# Nanobody mutants against a Bacillota anti-sigma factor antagonist

Target, the anti-sigma factor antagonist: MPVNCTEEERRLTAAVTGELDHHGAKAVMEELDRRIDAALPRELTLDLEGLTFTDSSGIAVLLRAHRRMGQVRGAMRVINTPGQAEKVFRAAGLQRIIRFE

Starting nanobody, numbered sequentially along the chain: EVQLVESGGGLVQPGRSLTLSCAASGFTLSDQLTGWYRQAPGKQRELVAAIFDEEELYIDSVRGRFTISRDNAKNSIYLQMNSLRPEDTALYYCARLQDDRARGQIPIYWGQGTQVTVSS

The two are predicted to dock like this:
């Protein structure tokens, strides 16, 4: 529903589906925190192909995940950002902090 | 009417500190993603620090030197800037990001900005 995580060696991939908004953001944040703390991954890939809507809560999720990855000395990238989400993230300037591919 | 009023900017020598303040009216700060952006000469406006639901977020270049905080009773946010560098010279804006779910957008509301200049 909100996020599906897979691990391969020190690489964590998190696929977010549906809406990443005020309602869904907390569950995604908690799952990412749990997985990052457990795996201490060298790389986090956040896959947004299934994301249908986001808002300021999605910005907070991305920034928190980025901070967490910095704390574990890993790197983060975001892939497959849909157009609506891209507009939201660009409005906040996230492309200047986070690697989007 | 939504207003954001920044203060506390100035001219300081490298290595010194400044505290920026932003007083908000017309909305409750704790309900929104709010923060500080800056615009250096010839550059685009960039996020510096943000606060939402108890999370404090920083860009890498200021982490460990800058601290954002919120005082809900005063409906204000602050930016404590320590160990200032010439590269921190910019017009600093308080901002809030307002969700517009109907349009799928997040318009940003800016204050007028407060100038911080770090120079010998």
């Amino acid at each position: 529903m909100p996020v599906n995580c897979t691990e391969e060696e020190r690489r964590l991939t998190a696929a977010v589906t549906g809406e990443l908004d005020h309602h869904g953001a907390k569950a995604v944040m908690e799952e990412l925190d749990r997985r990052i703390d457990a795996a201490l991954p060298r790389e986090l890939t956040l896959d947004l192909e299934g994301l249908t809507f986001t808002d300021s809560s999605g910005i907070a999720v991305l920034l928190r995940a980025h901070r967490r990855m910095g704390q574990v000395r890993g790197a983060m990238r975001v892939i497959n950002t849909p157009g609506q989400a891209e507009k939201v993230f660009r409005a906040a300037g996230l492309q200047r902090i986070i690697r989007f591919e | 009417e939504v207003q954001l009023v920044e203060s506390g900017g100035g001219l300081v020598q490298p290595g010194r500190s400044l505290t920026l303040s932003c007083a908000a009216s017309g909305f409750t700060l704790s309900d929104q993603l709010t923060g500080w952006y800056r615009q250096a000469p010839g550059k685009q406006r960039e996020l510096v620090a943000a606060i939402f639901d108890e999370e404090e977020l920083y860009i890498d270049s200021v982490r460990g030197r800058f601290t954002i905080s919120r005082d809900n009773a005063k409906n204000s946010i602050y930016l404590q800037m320590n160990s200032l560098r010439p590269e921190d010279t910019a017009l600093y804006y308080c901002a809030r990001l307002q969700d517009d779910r109907a349009r799928g957008q997040i318009p940003i509301y800016w204050g007028q900005g407060t100038q911080v200049t770090v120079s010998s």

All structures and effects described here are computed predictions, and none has been confirmed by experiment.

## 1. Mutant G104I

The predicted effect of G104I is strongly negative. In the starting design, our first reference, Gly104 of CDR3 hydrogen-bonds through its backbone to target Gln84. The mutant cannot be reliably placed on the target, perhaps because the loop cannot accommodate a bulky, β-branched residue here.

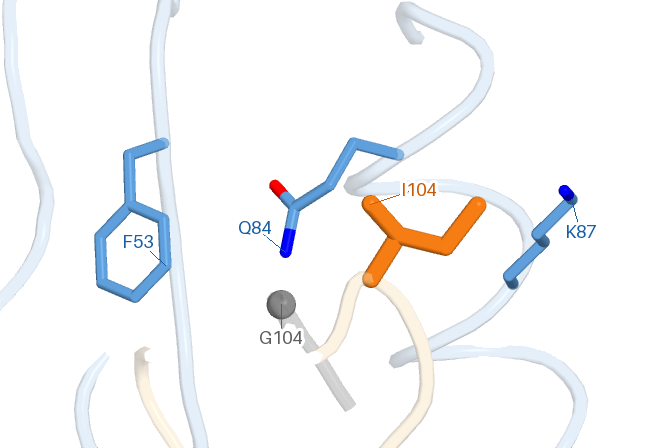
G104I beside target Phe53, Gln84 and Lys87, with the old side chain gray, the new one orange and target residues blue. Dashes in these pictures mark polar contacts in a single prediction; some don't hold up in repeat predictions, and the text doesn't count them.

## 2. Mutant I59M/D99K/I106M

I59M/D99K/I106M is a far poorer predicted binder, with no dependable binding geometry. In the reference, binder Ile59 touches target Ile97, Asp99 hydrogen-bonds to target Ser56, and Ile106 lies against target Asp55, Val88 and Ala91. Lysine might seem a better neighbor for target Asp55 than aspartate, but no benefit shows in this combination.

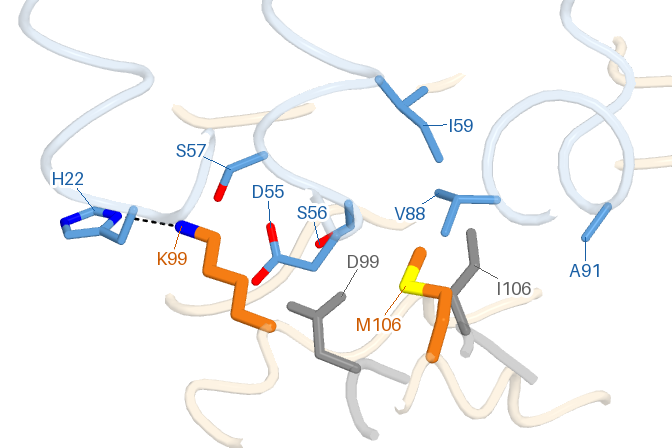
I106M and D99K near target Asp55, Ser56, Val88 and Ala91.

## 3. Mutant I106V

Predicted affinity increases with I106V. The shorter CDR3 side chain keeps its contacts with target Asp55 and Val88 and exchanges Ala91 for Ser56, suggesting that valine lets the loop seat more comfortably. This mutant becomes the reference.

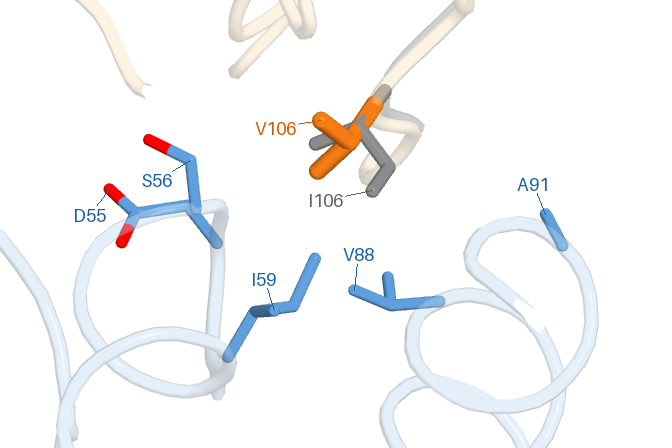
I106V among target Asp55, Ser56, Val88 and Ala91.

## 4. Mutant E55D/L57Y

E55D/L57Y is predicted to stabilize the complex. In CDR2, the reference's Glu55 forms a salt bridge with target Arg67, whereas aspartate pairs with both Arg64 and Arg67. Tyr57 keeps leucine's contacts with target Leu63 and Arg67, reaches Ile97 and hydrogen-bonds to His66. Either mutation could account for the gain, and both are carried forward.

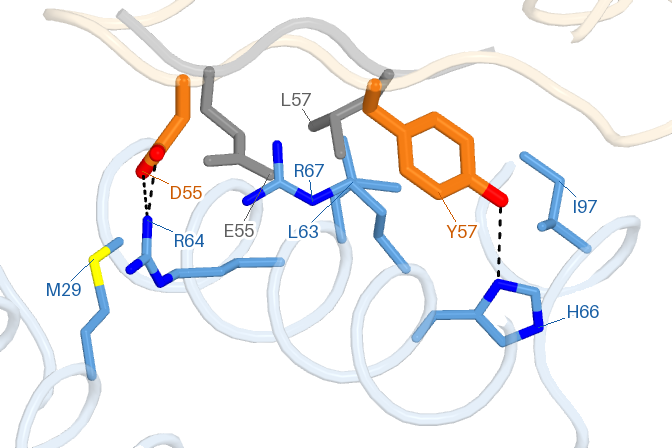
L57Y and E55D facing target Leu63, Arg64, His66, Arg67 and Ile97.

## 5. Mutant D55M/D99Q

With D55M/D99Q, predicted affinity decreases. Binder Met55 rests against target Ala60 and Arg64 but has no charge for salt bridges. Gln99 stays beside target Asp55 without the hydrogen bonds to Ser56. Both polar losses plausibly contribute.

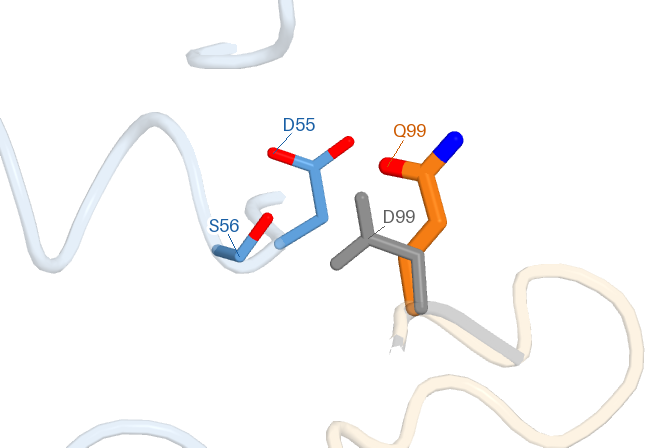
D99Q beside target Asp55 and Ser56.

## 6. Mutant I108W

I108W is predicted to destabilize the complex severely. Ile108 of CDR3 only grazes target Ala91 and Ala92, and tryptophan grazes Ala91 alone. Elsewhere, binder Leu33, Tyr37 and Ile59 lose contact with target Ser56, Ala92 and Ile97, respectively, although binder Leu97 now reaches Ser56. The large ring may shift the whole nanobody.

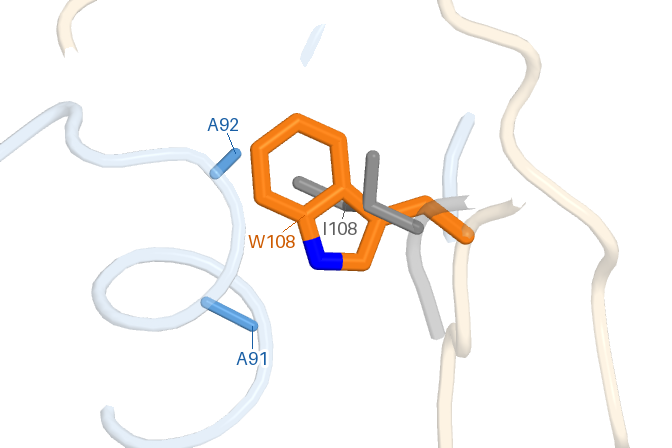
I108W next to target Ala91 and Ala92.

## 7. Mutant F52Q/R101N

For F52Q/R101N, the predicted effect is negative. Phe52 of CDR2 covers target Ala60, which glutamine scarcely reaches. Asn101 in CDR3 still meets target Phe53 but lacks arginine's salt bridges to Glu19 and Asp21. The nonpolar and electrostatic losses cannot be weighed separately here.

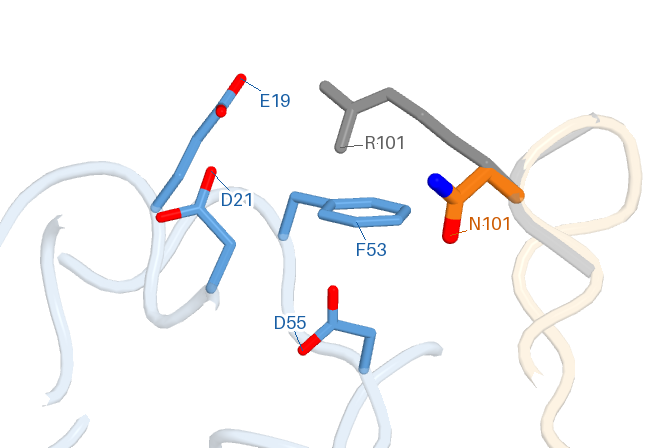
R101N near target Glu19, Asp21 and Phe53.

## 8. Mutant L33T/G104D

L33T/G104D is a poorer predicted binder. Leu33 of CDR1 sits against target Ser56, Ile59 and Ala60, while threonine merely brushes Ser56. Asp104 preserves the backbone hydrogen bond to target Gln84 and adds contact with Phe53. The cost may come from polarity at position 33, the loss of glycine, or both.

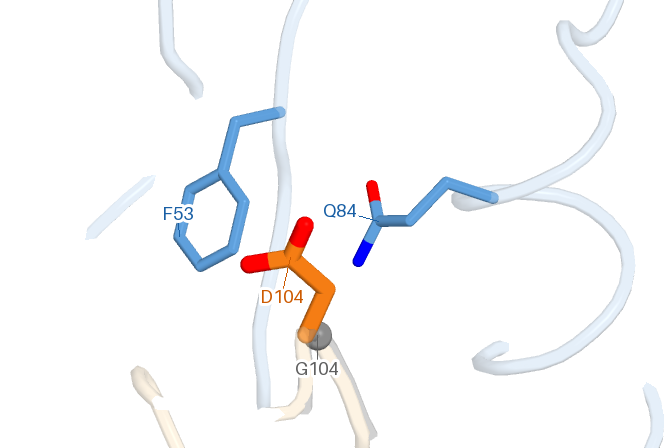
G104D beside target Phe53 and Gln84.

## 9. Mutant Y57Q/I59M/D99H

Predicted affinity decreases sharply with Y57Q/I59M/D99H. In the reference, Tyr57 and Asp99 hydrogen-bond to target His66 and Ser56, respectively, and binder Ile59 meets target Ile97. The mutant yields no trustworthy model of the complex, so the damage cannot be traced to any one contact.

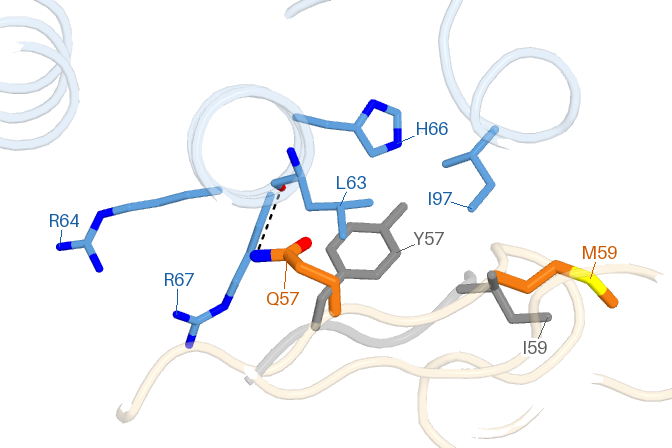
Y57Q and I59M near target Leu63, His66, Arg67 and Ile97.

## 10. Mutant Q32Y/L33V/Y57A

The predicted effect of Q32Y/L33V/Y57A is positive. Contacts at the mutated sites do not explain this: position 32 makes no lasting contact before or after, Val33 keeps only target Ile59, and Ala57 keeps only target Ile97, giving up the hydrogen bond to His66.

The smaller side chains may instead let the nanobody settle differently. Binder Leu47 trades target Leu63 for Gly93, and binder Ala50 takes up Leu63. A backbone hydrogen bond to target Arg67 passes from binder Glu56 to Glu54, while binder Gln44 loses its bond to target Arg96. All three mutations enter the reference.

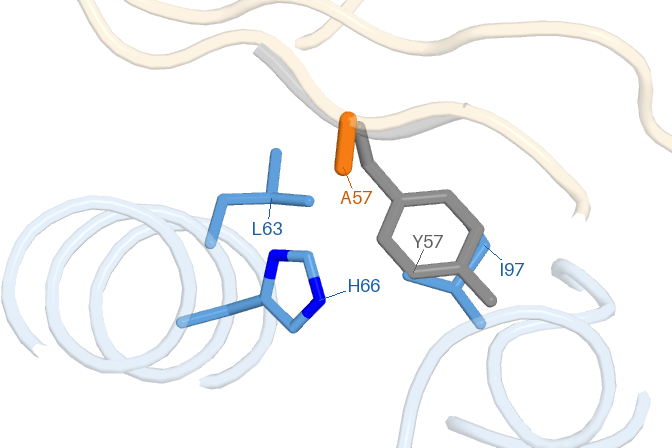
Y57A near target Leu63, His66 and Ile97, with the old binder superimposed on the new pose.

## 11. Mutant V33Q/D55E/D99Q

V33Q/D55E/D99Q is predicted to destabilize the complex greatly, leaving its geometry uncertain. It makes a nonpolar neighbor of target Ile59 polar, lengthens the acid paired with target Arg64 and Arg67, and replaces the aspartate bonded to target Ser56. Any of these could contribute.

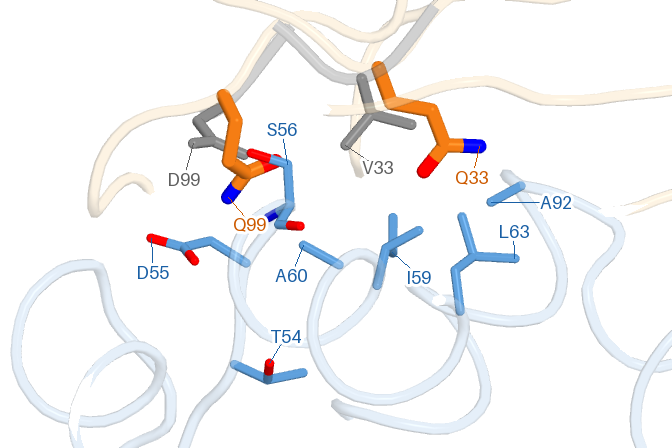
D99Q and V33Q near target Asp55, Ser56, Ile59 and Ala60.

## 12. Mutant E56T

E56T leaves predicted affinity essentially unchanged. Glu56 of CDR2 only skims target Arg67, and threonine is similarly marginal beside His66 and Arg67. Binder Glu54 loses its backbone hydrogen bond to Arg67 at no evident cost. The reference is retained.

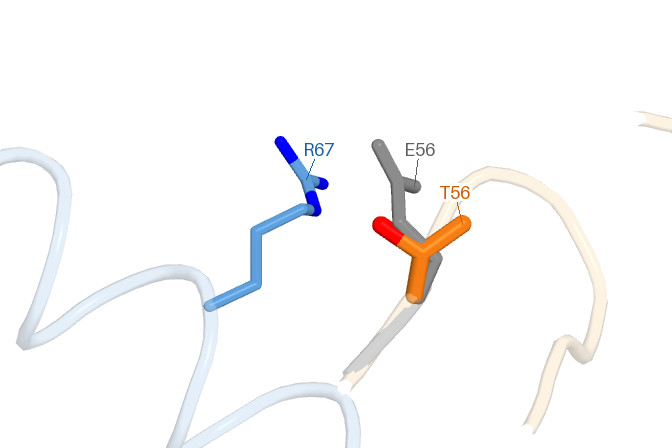
E56T beside target Arg67.

## 13. Mutant V33I/E56T/P107Y

The predicted effect of V33I/E56T/P107Y is about neutral. Ile33 adds contacts with target Ser56 and Ala60, possibly offset as binder Leu47, Ala50 and Glu54 lose interactions with target Gly93, Leu63 and Arg67. Thr56 remains peripheral, and neither proline nor tyrosine at 107 steadily engages the target. None of these mutations is kept.

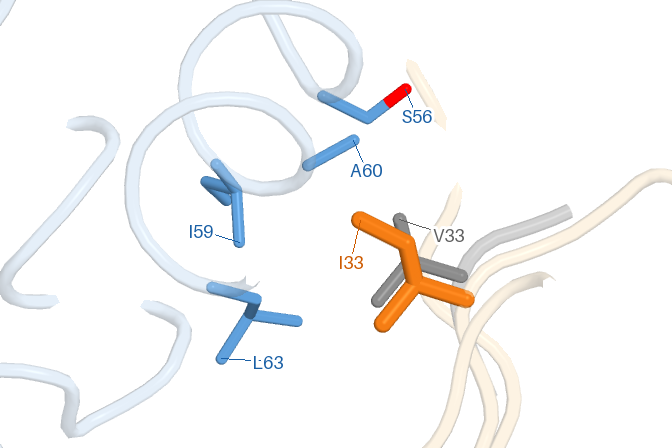
V33I facing target Ser56, Ile59, Ala60 and Leu63.

## 14. Mutant D99S/R101Y/I108L

D99S/R101Y/I108L is a much poorer predicted binder. Ser99 loses the hydrogen bonds to target Ser56, while Tyr101 forfeits the salt bridges and hardly reaches target Phe53. Leu108, like isoleucine, makes only glancing contact. Binder Val106 also parts from Ser56, suggesting a general loosening of CDR3.

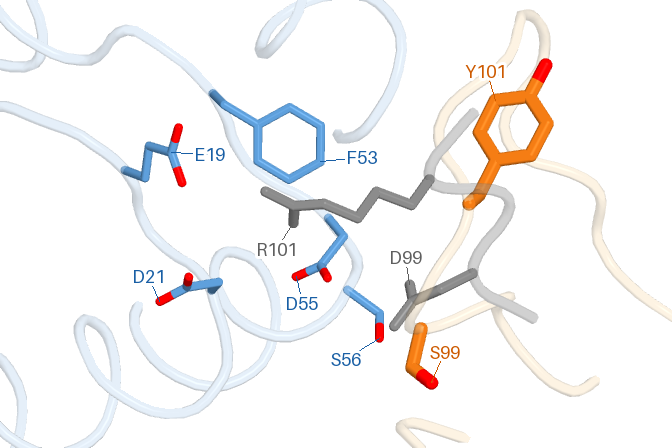
R101Y and D99S near target Glu19, Asp21, Phe53, Asp55 and Ser56.

## 15. Mutant E54I/Y58N/R101F

E54I/Y58N/R101F decreases predicted affinity. Ile54 keeps the backbone hydrogen bond to target Arg67 and also leans against it, while position 58 stays at the fringe of target Ile97. Phe101 contacts target Phe53 and Asp55 but cannot form salt bridges with Glu19 and Asp21. That is the clearest loss, though not necessarily the cause.

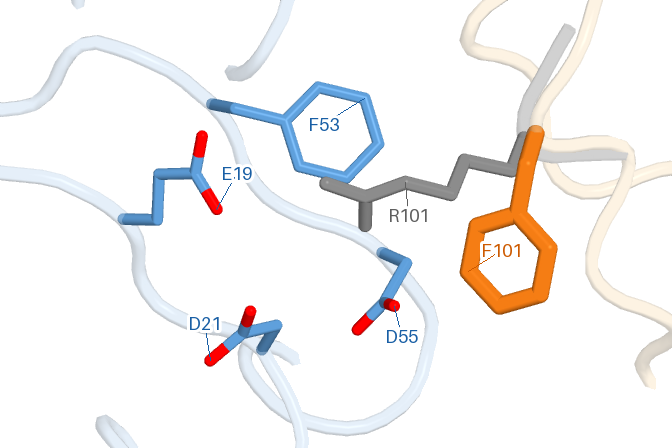
R101F near target Glu19, Asp21, Phe53 and Asp55.

## 16. Mutant V33I/R101P/P107K

With V33I/R101P/P107K, predicted affinity stays about the same, and the reference stands. Ile33 again spans target Ser56, Ile59 and Ala60, while binder Ala50 loses target Leu63. Neither Pro101 nor Lys107 makes sustained contact. The salt bridges of Arg101 thus appear dispensable here, although the accompanying mutations may compensate for them.

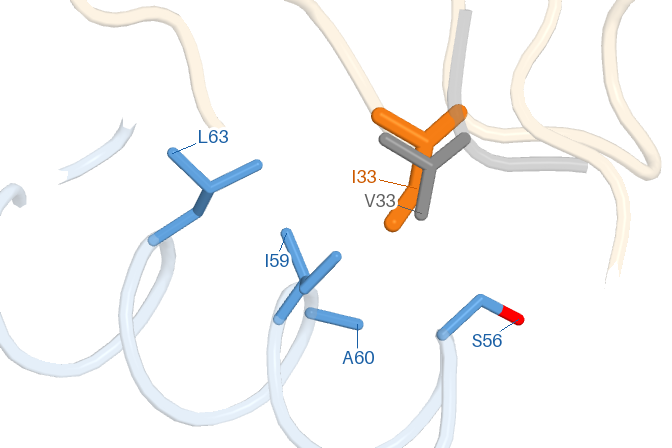
V33I beside target Ser56, Ile59, Ala60 and Leu63.

## The final design and what the target favors

The best design overall is mutant 10, which carries Q32Y/L33V/E55D/L57A/I106V relative to the start. It is a far better predicted binder than the starting nanobody, and its interface is modelled with confidence.

Final sequence: EVQLVESGGGLVQPGRSLTLSCAASGFTLSDYVTGWYRQAPGKQRELVAAIFDEDEAYIDSVRGRFTISRDNAKNSIYLQMNSLRPEDTALYYCARLQDDRARGQVPIYWGQGTQVTVSS

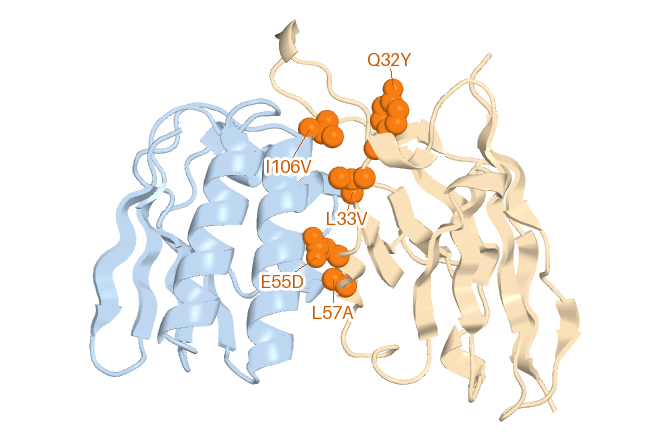
The final complex, with the target pale blue, the binder pale orange and side chains that differ from the start as orange spheres.

In CDR3, single mutations give the clearest evidence: the predictions favor valine over isoleucine at 106, against target Val88, and glycine over isoleucine at 104, beside target Gln84. They also favor keeping Asp99, which hydrogen-bonds to target Ser56 despite the like charge of target Asp55. Every mutant replacing it fares worse, though none changes it alone. Arg101 complements target Glu19 and Asp21 but is not always required.

In CDR1 and CDR2, the evidence comes from combinations. These favor a short acid at binder position 55 for target Arg64 and Arg67, valine or isoleucine at 33 for target Ile59, and probably Phe52 over target Ala60. Position 57 can be as small as alanine, so more contact need not mean higher predicted affinity. Binder positions 56 and 107 appear tolerant.

The predictions argue against tryptophan at 108 and, more tentatively, against polar residues at 33, any replacement of Gly104 and the loss of the binder's aspartates at 55 and 99.